# A minibinder against a YCII-related protein from Chloroflexota

A methionine on a strand marks the site on this target, a YCII-related domain-containing protein from Chloroflexota. Around it, strands, loops and helices offer a mix of nonpolar surface, polar side chains and accessible backbone.

Target sequence: MGSFSEVPLPDFIYLIHPLREGFFENPTEEENTAMEEHFQYLKTGMHTGQVVLAGPCLDDTFGLVVFQAQDETSAHAFMMEDPSIQKNVMMAELHPFRISLLGTR

Starting minibinder, 80 residues: LTREQLRVAREQMRLAKGNPEAQRLIREFFGSHEPAYREAAVEAYRSIKGRLQAEEGPDPDREEFVRELIRQLREARAAR

Backbone model:
């Protein structure tokens, strides 16, 4: 939380889905490497304040990234630069979003 | 993505293996939040599949499929 000042950046969400059917059961070495890079990509985004929340559904349905960007063009660019997507491990979909409620943990 | 859209996206990416340009276009179209982009990608798949199956039988040439997919997605992007 922290600040109540000024107009915040728009919120966005992207979902990721494995491209290969066997991903969850038997990820390849290449897939594992890409997902490690994906984790570091999101971790960097969290440290800069761009990523608000990220994580996988534990029932293997999709992964989720909630983030902020200046506009849809920059949001799309941020999503497309994710290594999991660049390396064709995951297929992504972008949606404009609104964080209406955010709890603390 | 709907179940159908995800199924088509996965099939398009499988067919596009080894073709970075096709893969980038598929990611662009299915990654957009605009329904028209996703619909265009699904329609291109159906149209190309139908045409090539009529000409070549149930298992048309993969590289020809991918070349035509690239062409149609580029045209769809330019028209927008």

At the start, the binder's first helix lies against that methionine, Met91, and against target His17 and Leu19. Its second helix reaches target Met80, Asn88 and Leu94, and the following loop meets target Glu72. All structures and outcomes here are computed, and none is confirmed by experiment.

## Trial 1: L1R+L6I+R27A+R38Q

Once L1R+L6I+R27A+R38Q is made, the predicted interaction is severely undermined, and the starting design stays. The variant cannot be placed reliably on the target. Alanine is too short to reproduce binder Arg27's contacts with target Met80 and Ile85, or its hydrogen bond to Asn88. That may contribute, but binder Leu1 and Leu6, which rest on target Glu93 and His17, change too.

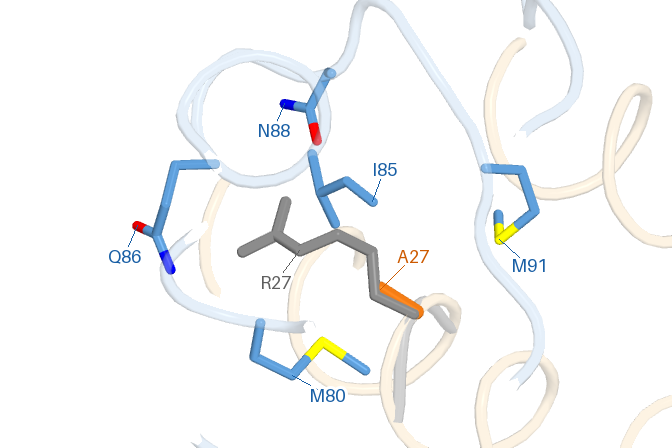
R27A laid onto the earlier design's pose, with the old side chain gray, the new one orange, and target residues including Met80, Ile85 and Asn88 blue. These views use one predicted model apiece and draw its polar contacts as dashes; some don't hold up in repeat predictions, and the text doesn't count them.

## Trial 2: E28R+G31A

Following E28R+G31A, the binder is expected to bind about as tightly as the starting design, which is retained. In the second helix, binder Arg28 leans on target His76, which Glu28 only grazes. Binder Ala31 keeps glycine's backbone hydrogen bond with target Leu94, so a methyl group seems to fit there.

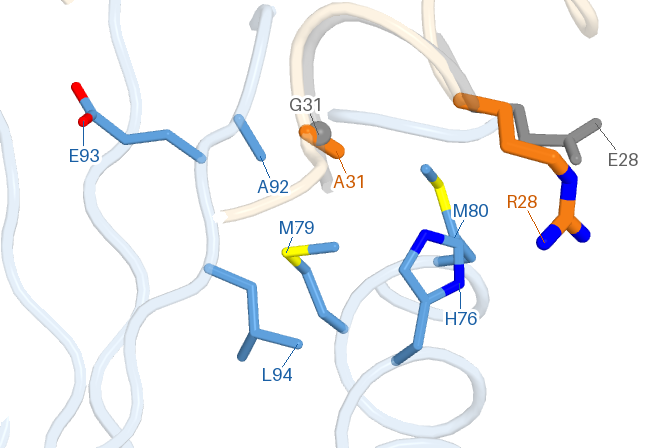
G31A and E28R beside target His76, Met80 and Leu94.

## Trial 3: L6F+I26F+G31S+R38Q

For the modelled complex, L6F+I26F+G31S+R38Q sharply reduces affinity and is dropped. No dependable pose emerges. Binder Leu6 sits against target His17 and Ile26 skims target Met91, so aromatic rings could crowd these strands, though no single substitution can be blamed.

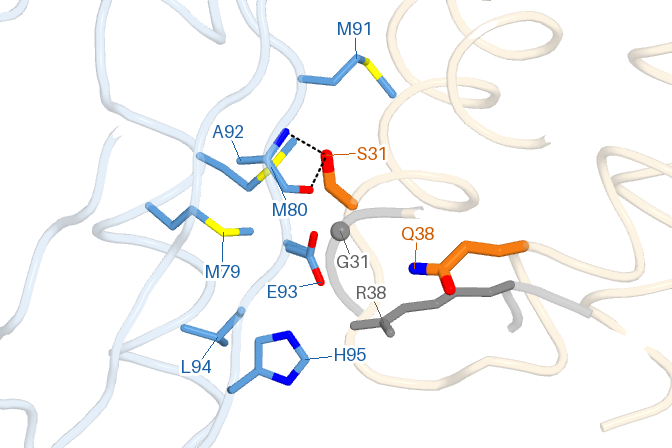
G31S and R38Q near target Glu93, Leu94 and His95.

## Trial 4: L1F+L6V+E28K+H33G

The L1F+L6V+E28K+H33G variant has far weaker predicted binding than the starting design and is discarded. Its position on the target is uncertain. It removes the binder His33 side chain that hydrogen-bonds to target Glu72, and reshapes the residues lying on target Glu93 and His17. Any of these changes could matter.

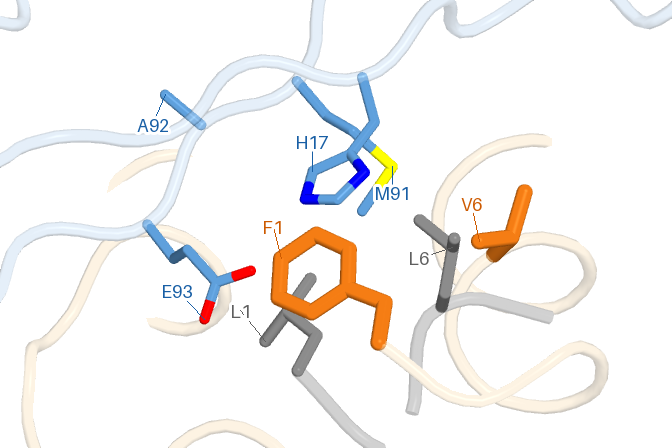
L1F and L6V near target His17, Met91 and Glu93.

## Trial 5: R10V

Once R10V is made, the computed interaction is greatly weakened, so arginine stays. From the first helix, binder Arg10 hydrogen-bonds to the backbone of target Pro18 and lies along Leu19. The variant has no trustworthy pose, but short, branched valine probably cannot fill either role, and it is less suited to a helix.

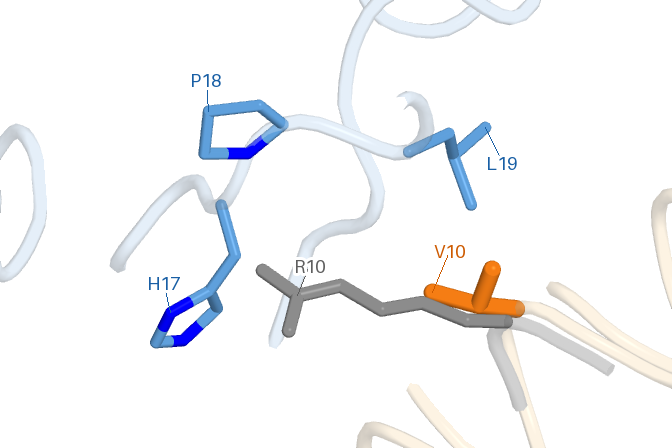
R10V beside target His17, Pro18 and Leu19.

## Trial 6: R27Q

Following R27Q, the binder is predicted to bind more tightly, and it becomes the best design so far. Binder Gln27 keeps arginine's contacts with target Met80 and Ile85 and its hydrogen bond to Asn88. It also reaches target Met91 and hydrogen-bonds to the Met90 backbone, while binder Gln23 settles against target Asn88. A shorter, neutral amide that both donates and accepts hydrogen bonds appears to suit this partly nonpolar spot.

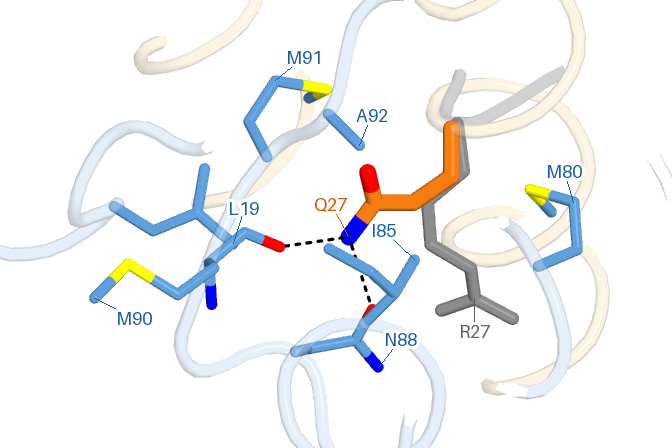
R27Q among target Met80, Ile85, Asn88, Met90 and Met91.

## Trial 7: I26Y+G31P+S32G+R38W

In the modelled complex, I26Y+G31P+S32G+R38W is a strongly affinity-reducing change and is not kept. No reliable pose is found. Proline lacks a backbone NH and distorts helices, so it could break binder Gly31's pairing with target Leu94. The bulky residues at binder positions 26 and 38 are also suspects.

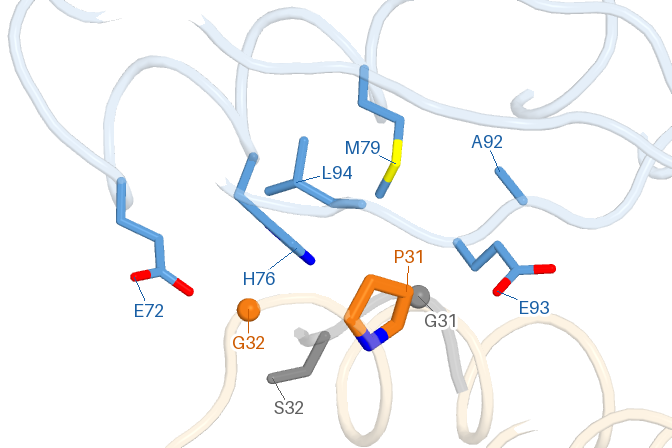
G31P and S32G near target His76, Glu93 and Leu94.

## Trial 8: R24F

Predicted binding of the R24F variant is on par with the best design so far, which keeps Arg24. Both side chains rest on target Met80 from the binder's second helix, suggesting that a ring can stand in for arginine's long hydrocarbon stem.

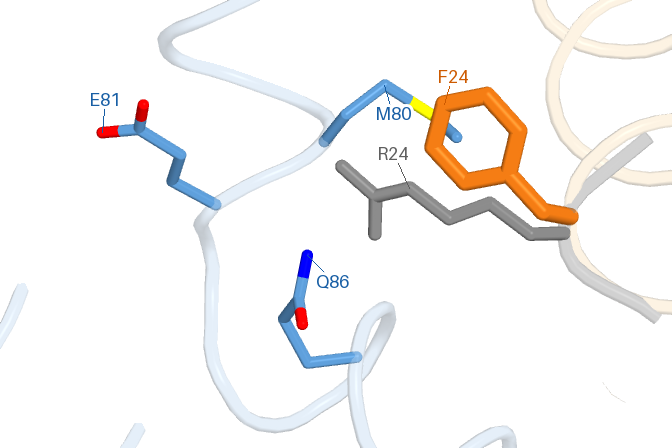
R24F beside target Met80, Glu81 and Gln86.

## Trial 9: A9S

Once A9S is made, the predicted interaction is undermined, and alanine stays. Either residue in the binder's first helix only brushes target Met91, so the contacts do not explain the loss. A hydroxyl may be unwelcome beside the nonpolar methionine.

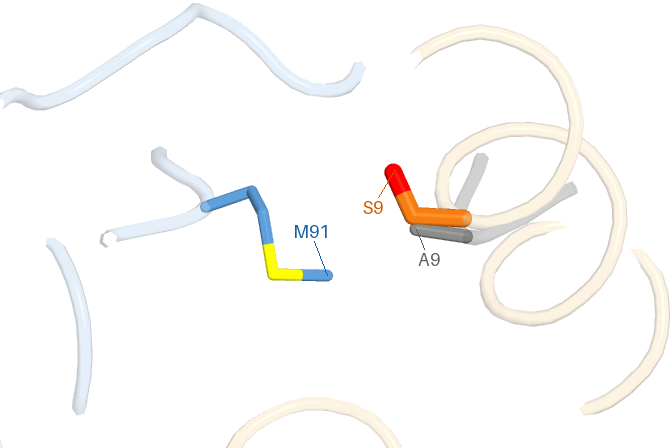
A9S next to target Met91.

## Trial 10: R10L+Q23R+E34R+R38Q

Following R10L+Q23R+E34R+R38Q, the binder is expected to bind less tightly, and the set is dropped. Binder Leu10 touches target Leu19 and Met91 but loses the hydrogen bond to Pro18. Binder Arg23 gives up the bond to target Asn88, and positions 34 and 38 make no lasting contact. Binder Gln27 trades its bonds to target Asn88 and Met90 for one to the Ala92 backbone. The added nonpolar contact apparently does not repay the disrupted polar network.

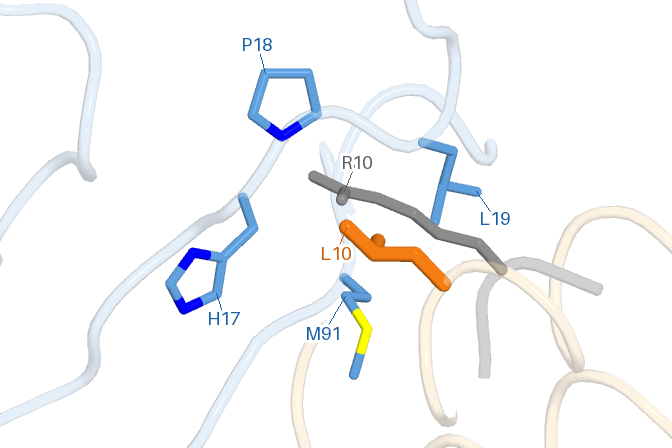
R10L near target Pro18, Leu19 and Met91.

## Trial 11: E34H

For the modelled complex, E34H is affinity-neutral and is not carried forward. In the binder's loop, Glu34 puts a negative charge near target Glu72, whereas His34 touches that residue and hydrogen-bonds to it. The contacts look better and leave the unchanged outcome unexplained.

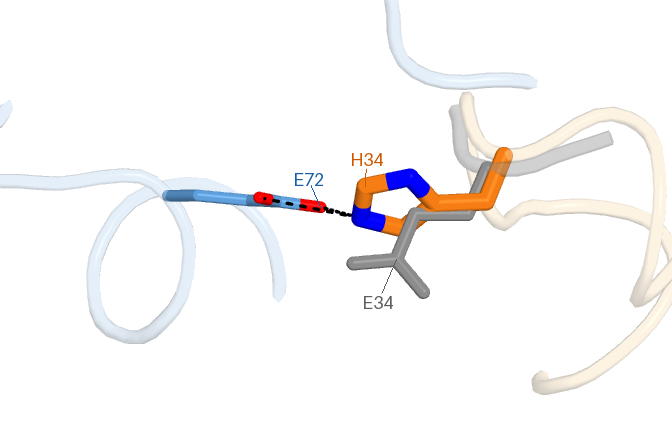
E34H beside target Glu72.

## Trial 12: H33A+E34Q

The H33A+E34Q variant shows stronger predicted binding and becomes the best design so far. Binder Ala33 loses histidine's hydrogen bond to target Glu72 and its contact with Pro96, but nestles against Glu72 and Leu94. Binder Gln34 now bonds to target Glu72 without the like charge, and the backbone of binder Glu28 gains a bond to target His76. Since E34H alone is neutral, the smaller residue 33 may help the loop settle, but neither substitution is tested separately.

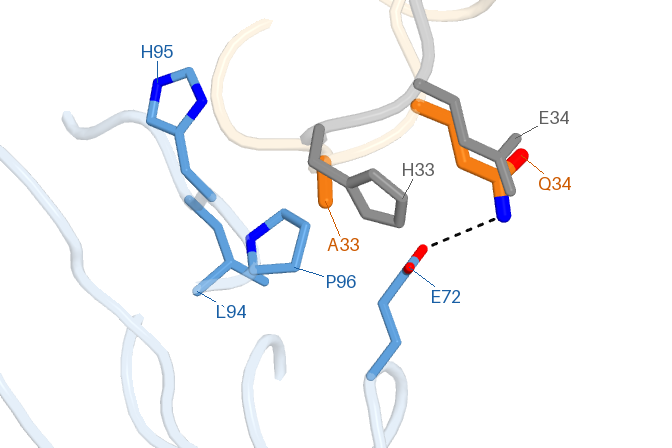
H33A and E34Q near target Glu72, Leu94 and Pro96.

## Trial 13: L1R+Q27R+E28Q+Q34N

Once L1R+Q27R+E28Q+Q34N is made, the computed interaction is badly undermined, and the set is rejected. There is no credible pose to inspect. Binder position 27 reverts to the less favored arginine, and the shorter Asn34 may not reach target Glu72. L1R again accompanies a large loss, without being isolated.

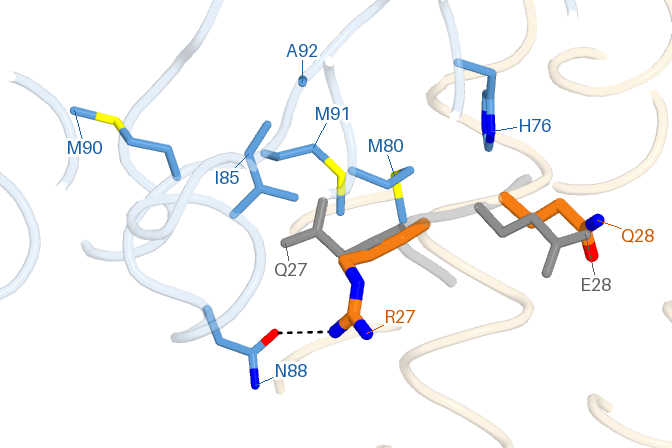
Q27R and E28Q near target His76, Met80, Asn88 and Met90.

## Trial 14: A9I+Q23R+E28H+S32P

Following A9I+Q23R+E28H+S32P, the binder is predicted to bind far less tightly, and nothing is kept. With its placement uncertain, the causes are conjecture. Binder Ile9 could crowd target Met91, binder Arg23 could forfeit the bond to target Asn88 as in trial 10, and proline could bend the binder's loop.

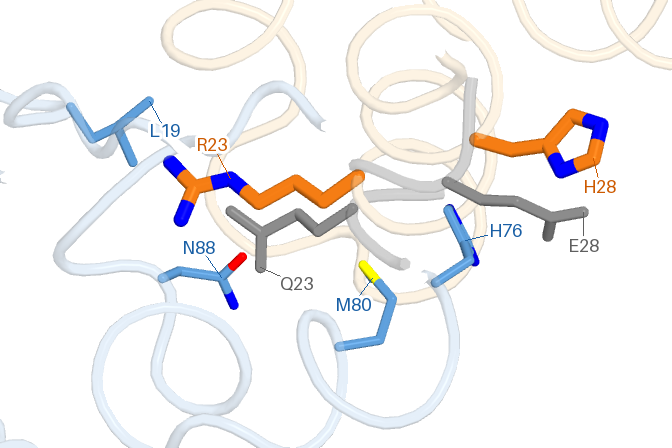
Q23R and E28H near target Leu19, His76, Met80 and Asn88.

## Trial 15: E28S

In the modelled complex, E28S enhances affinity and is carried forward. Binder Ser28 keeps the backbone hydrogen bond to target His76 but no longer presses against that residue. No new contact explains the gain. Perhaps a small, neutral side chain is easier to accommodate here than glutamate.

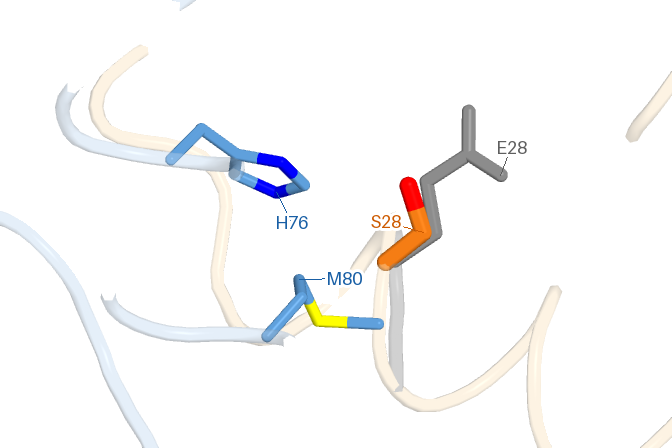
E28S beside target His76 and Met80.

## Trial 16: R24L

Predicted binding of the R24L variant is weaker than that of the best design so far, so arginine stays. Binder Arg24 by now both rests on target Met80 and hydrogen-bonds to its backbone, whereas Leu24 contacts target Gln86 instead. Binder Leu6, Gln27 and Phe30 also lose their packing against target His17, Met80 and Met91, respectively. Because phenylalanine reaches Met80 and is tolerated in trial 8, that reach may matter more than charge.

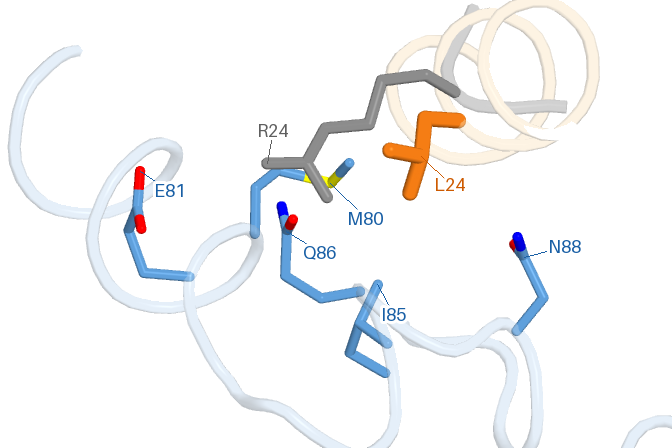
R24L near target Met80, Glu81 and Gln86.

## Trial 17: L1M+T2S+A9G+Q23E

Once L1M+T2S+A9G+Q23E is made, the predicted interaction is strengthened, giving a new best design so far. Binder Met1 preserves the packing and backbone hydrogen bond with target Glu93, and Ser2, like threonine, has no stable target contact. Binder Gly9 has less contact with target Met91, while Glu23 still touches and bonds to target Asn88. These similar contacts do not explain the gain, which belongs to the whole set.

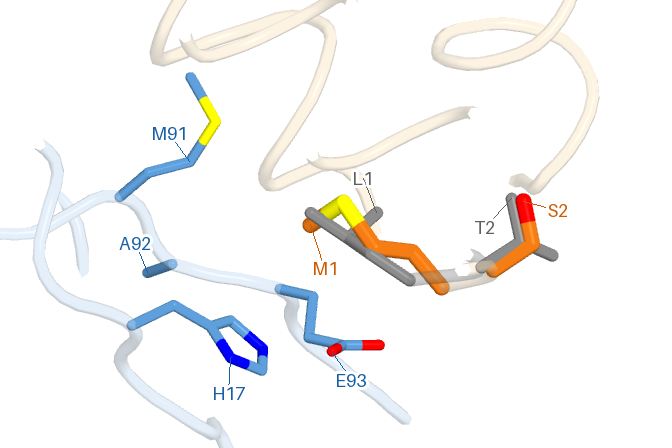
L1M and T2S near target His17, Met91 and Glu93.

## Trial 18: M13Q+I26Y+Q27W+Q34E

Following M13Q+I26Y+Q27W+Q34E, the binder is expected to bind much less tightly, and the set is dropped. No convincing pose results. Binder Gln13 puts a polar group where methionine covers target Leu19, Asn88 and Met91. Tryptophan is probably too large to reproduce binder Gln27's hydrogen bonds, and binder Glu34 restores a like charge near target Glu72. Their separate effects are unknown.

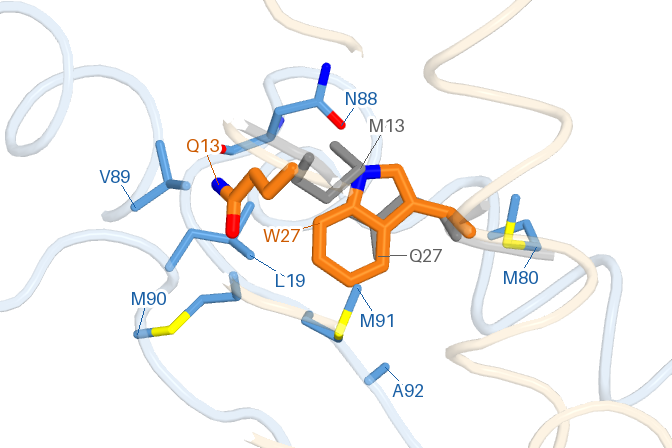
Q27W and M13Q laid onto the earlier design's pose, near target Leu19, Met80, Asn88 and Met91.

## The design with L1M+T2S+A9G+Q23E+R27Q+E28S+H33A+E34Q

The best design overall comes from trial 17 and includes the substitutions from trials 6, 12 and 15. Its predicted binding is far better than the starting design's, and its interface is modelled with confidence.

Final sequence: MSREQLRVGREQMRLAKGNPEAERLIQSFFGSAQPAYREAAVEAYRSIKGRLQAEEGPDPDREEFVRELIRQLREARAAR

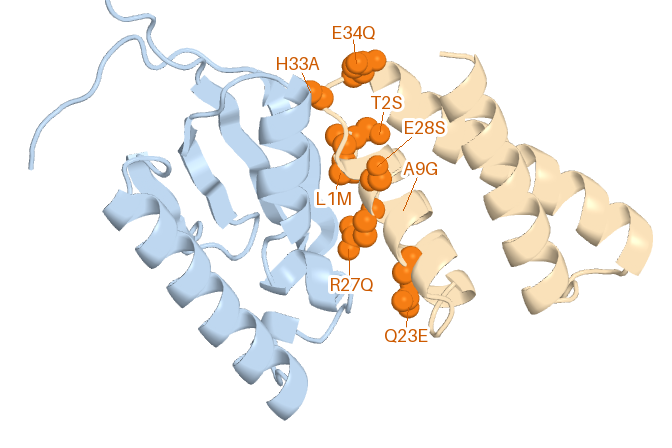
The whole final complex, with the target pale blue, the binder pale orange, and side chains that differ from the start as orange spheres.

## What this target wants from a binder

In the binder's second helix, the predictions favor glutamine at 27, which lies against target Met80 and Ile85 and bonds to Asn88 and the Met90 backbone. Binder position 23 appears to want a hydrogen-bonding partner for target Asn88, either glutamine or glutamate. Position 24 should reach target Met80, and its arginine also forms a salt bridge with target Glu81 in the final model. Serine is favored at binder position 28 and glycine or alanine fits at 31, where the backbone bonds to target His76 and Leu94, respectively.

Toward the binder's N-terminus, the favored designs keep Arg10 against target Pro18 and Leu19, and nonpolar residues at 1, 6 and 13 against target Glu93, His17 and Met91. Binder Phe30 also covers that methionine, and position 9 beside it stays alanine or glycine. In the binder's loop, Ala33 paired with neutral Gln34 suits target Glu72.

The predictions argue directly against R10V, A9S and R24L. With less certainty, because they appear only in combinations, they also disfavor arginine at binder positions 1 and 23, aromatic residues at 26 and 27, and proline at 31 and 32.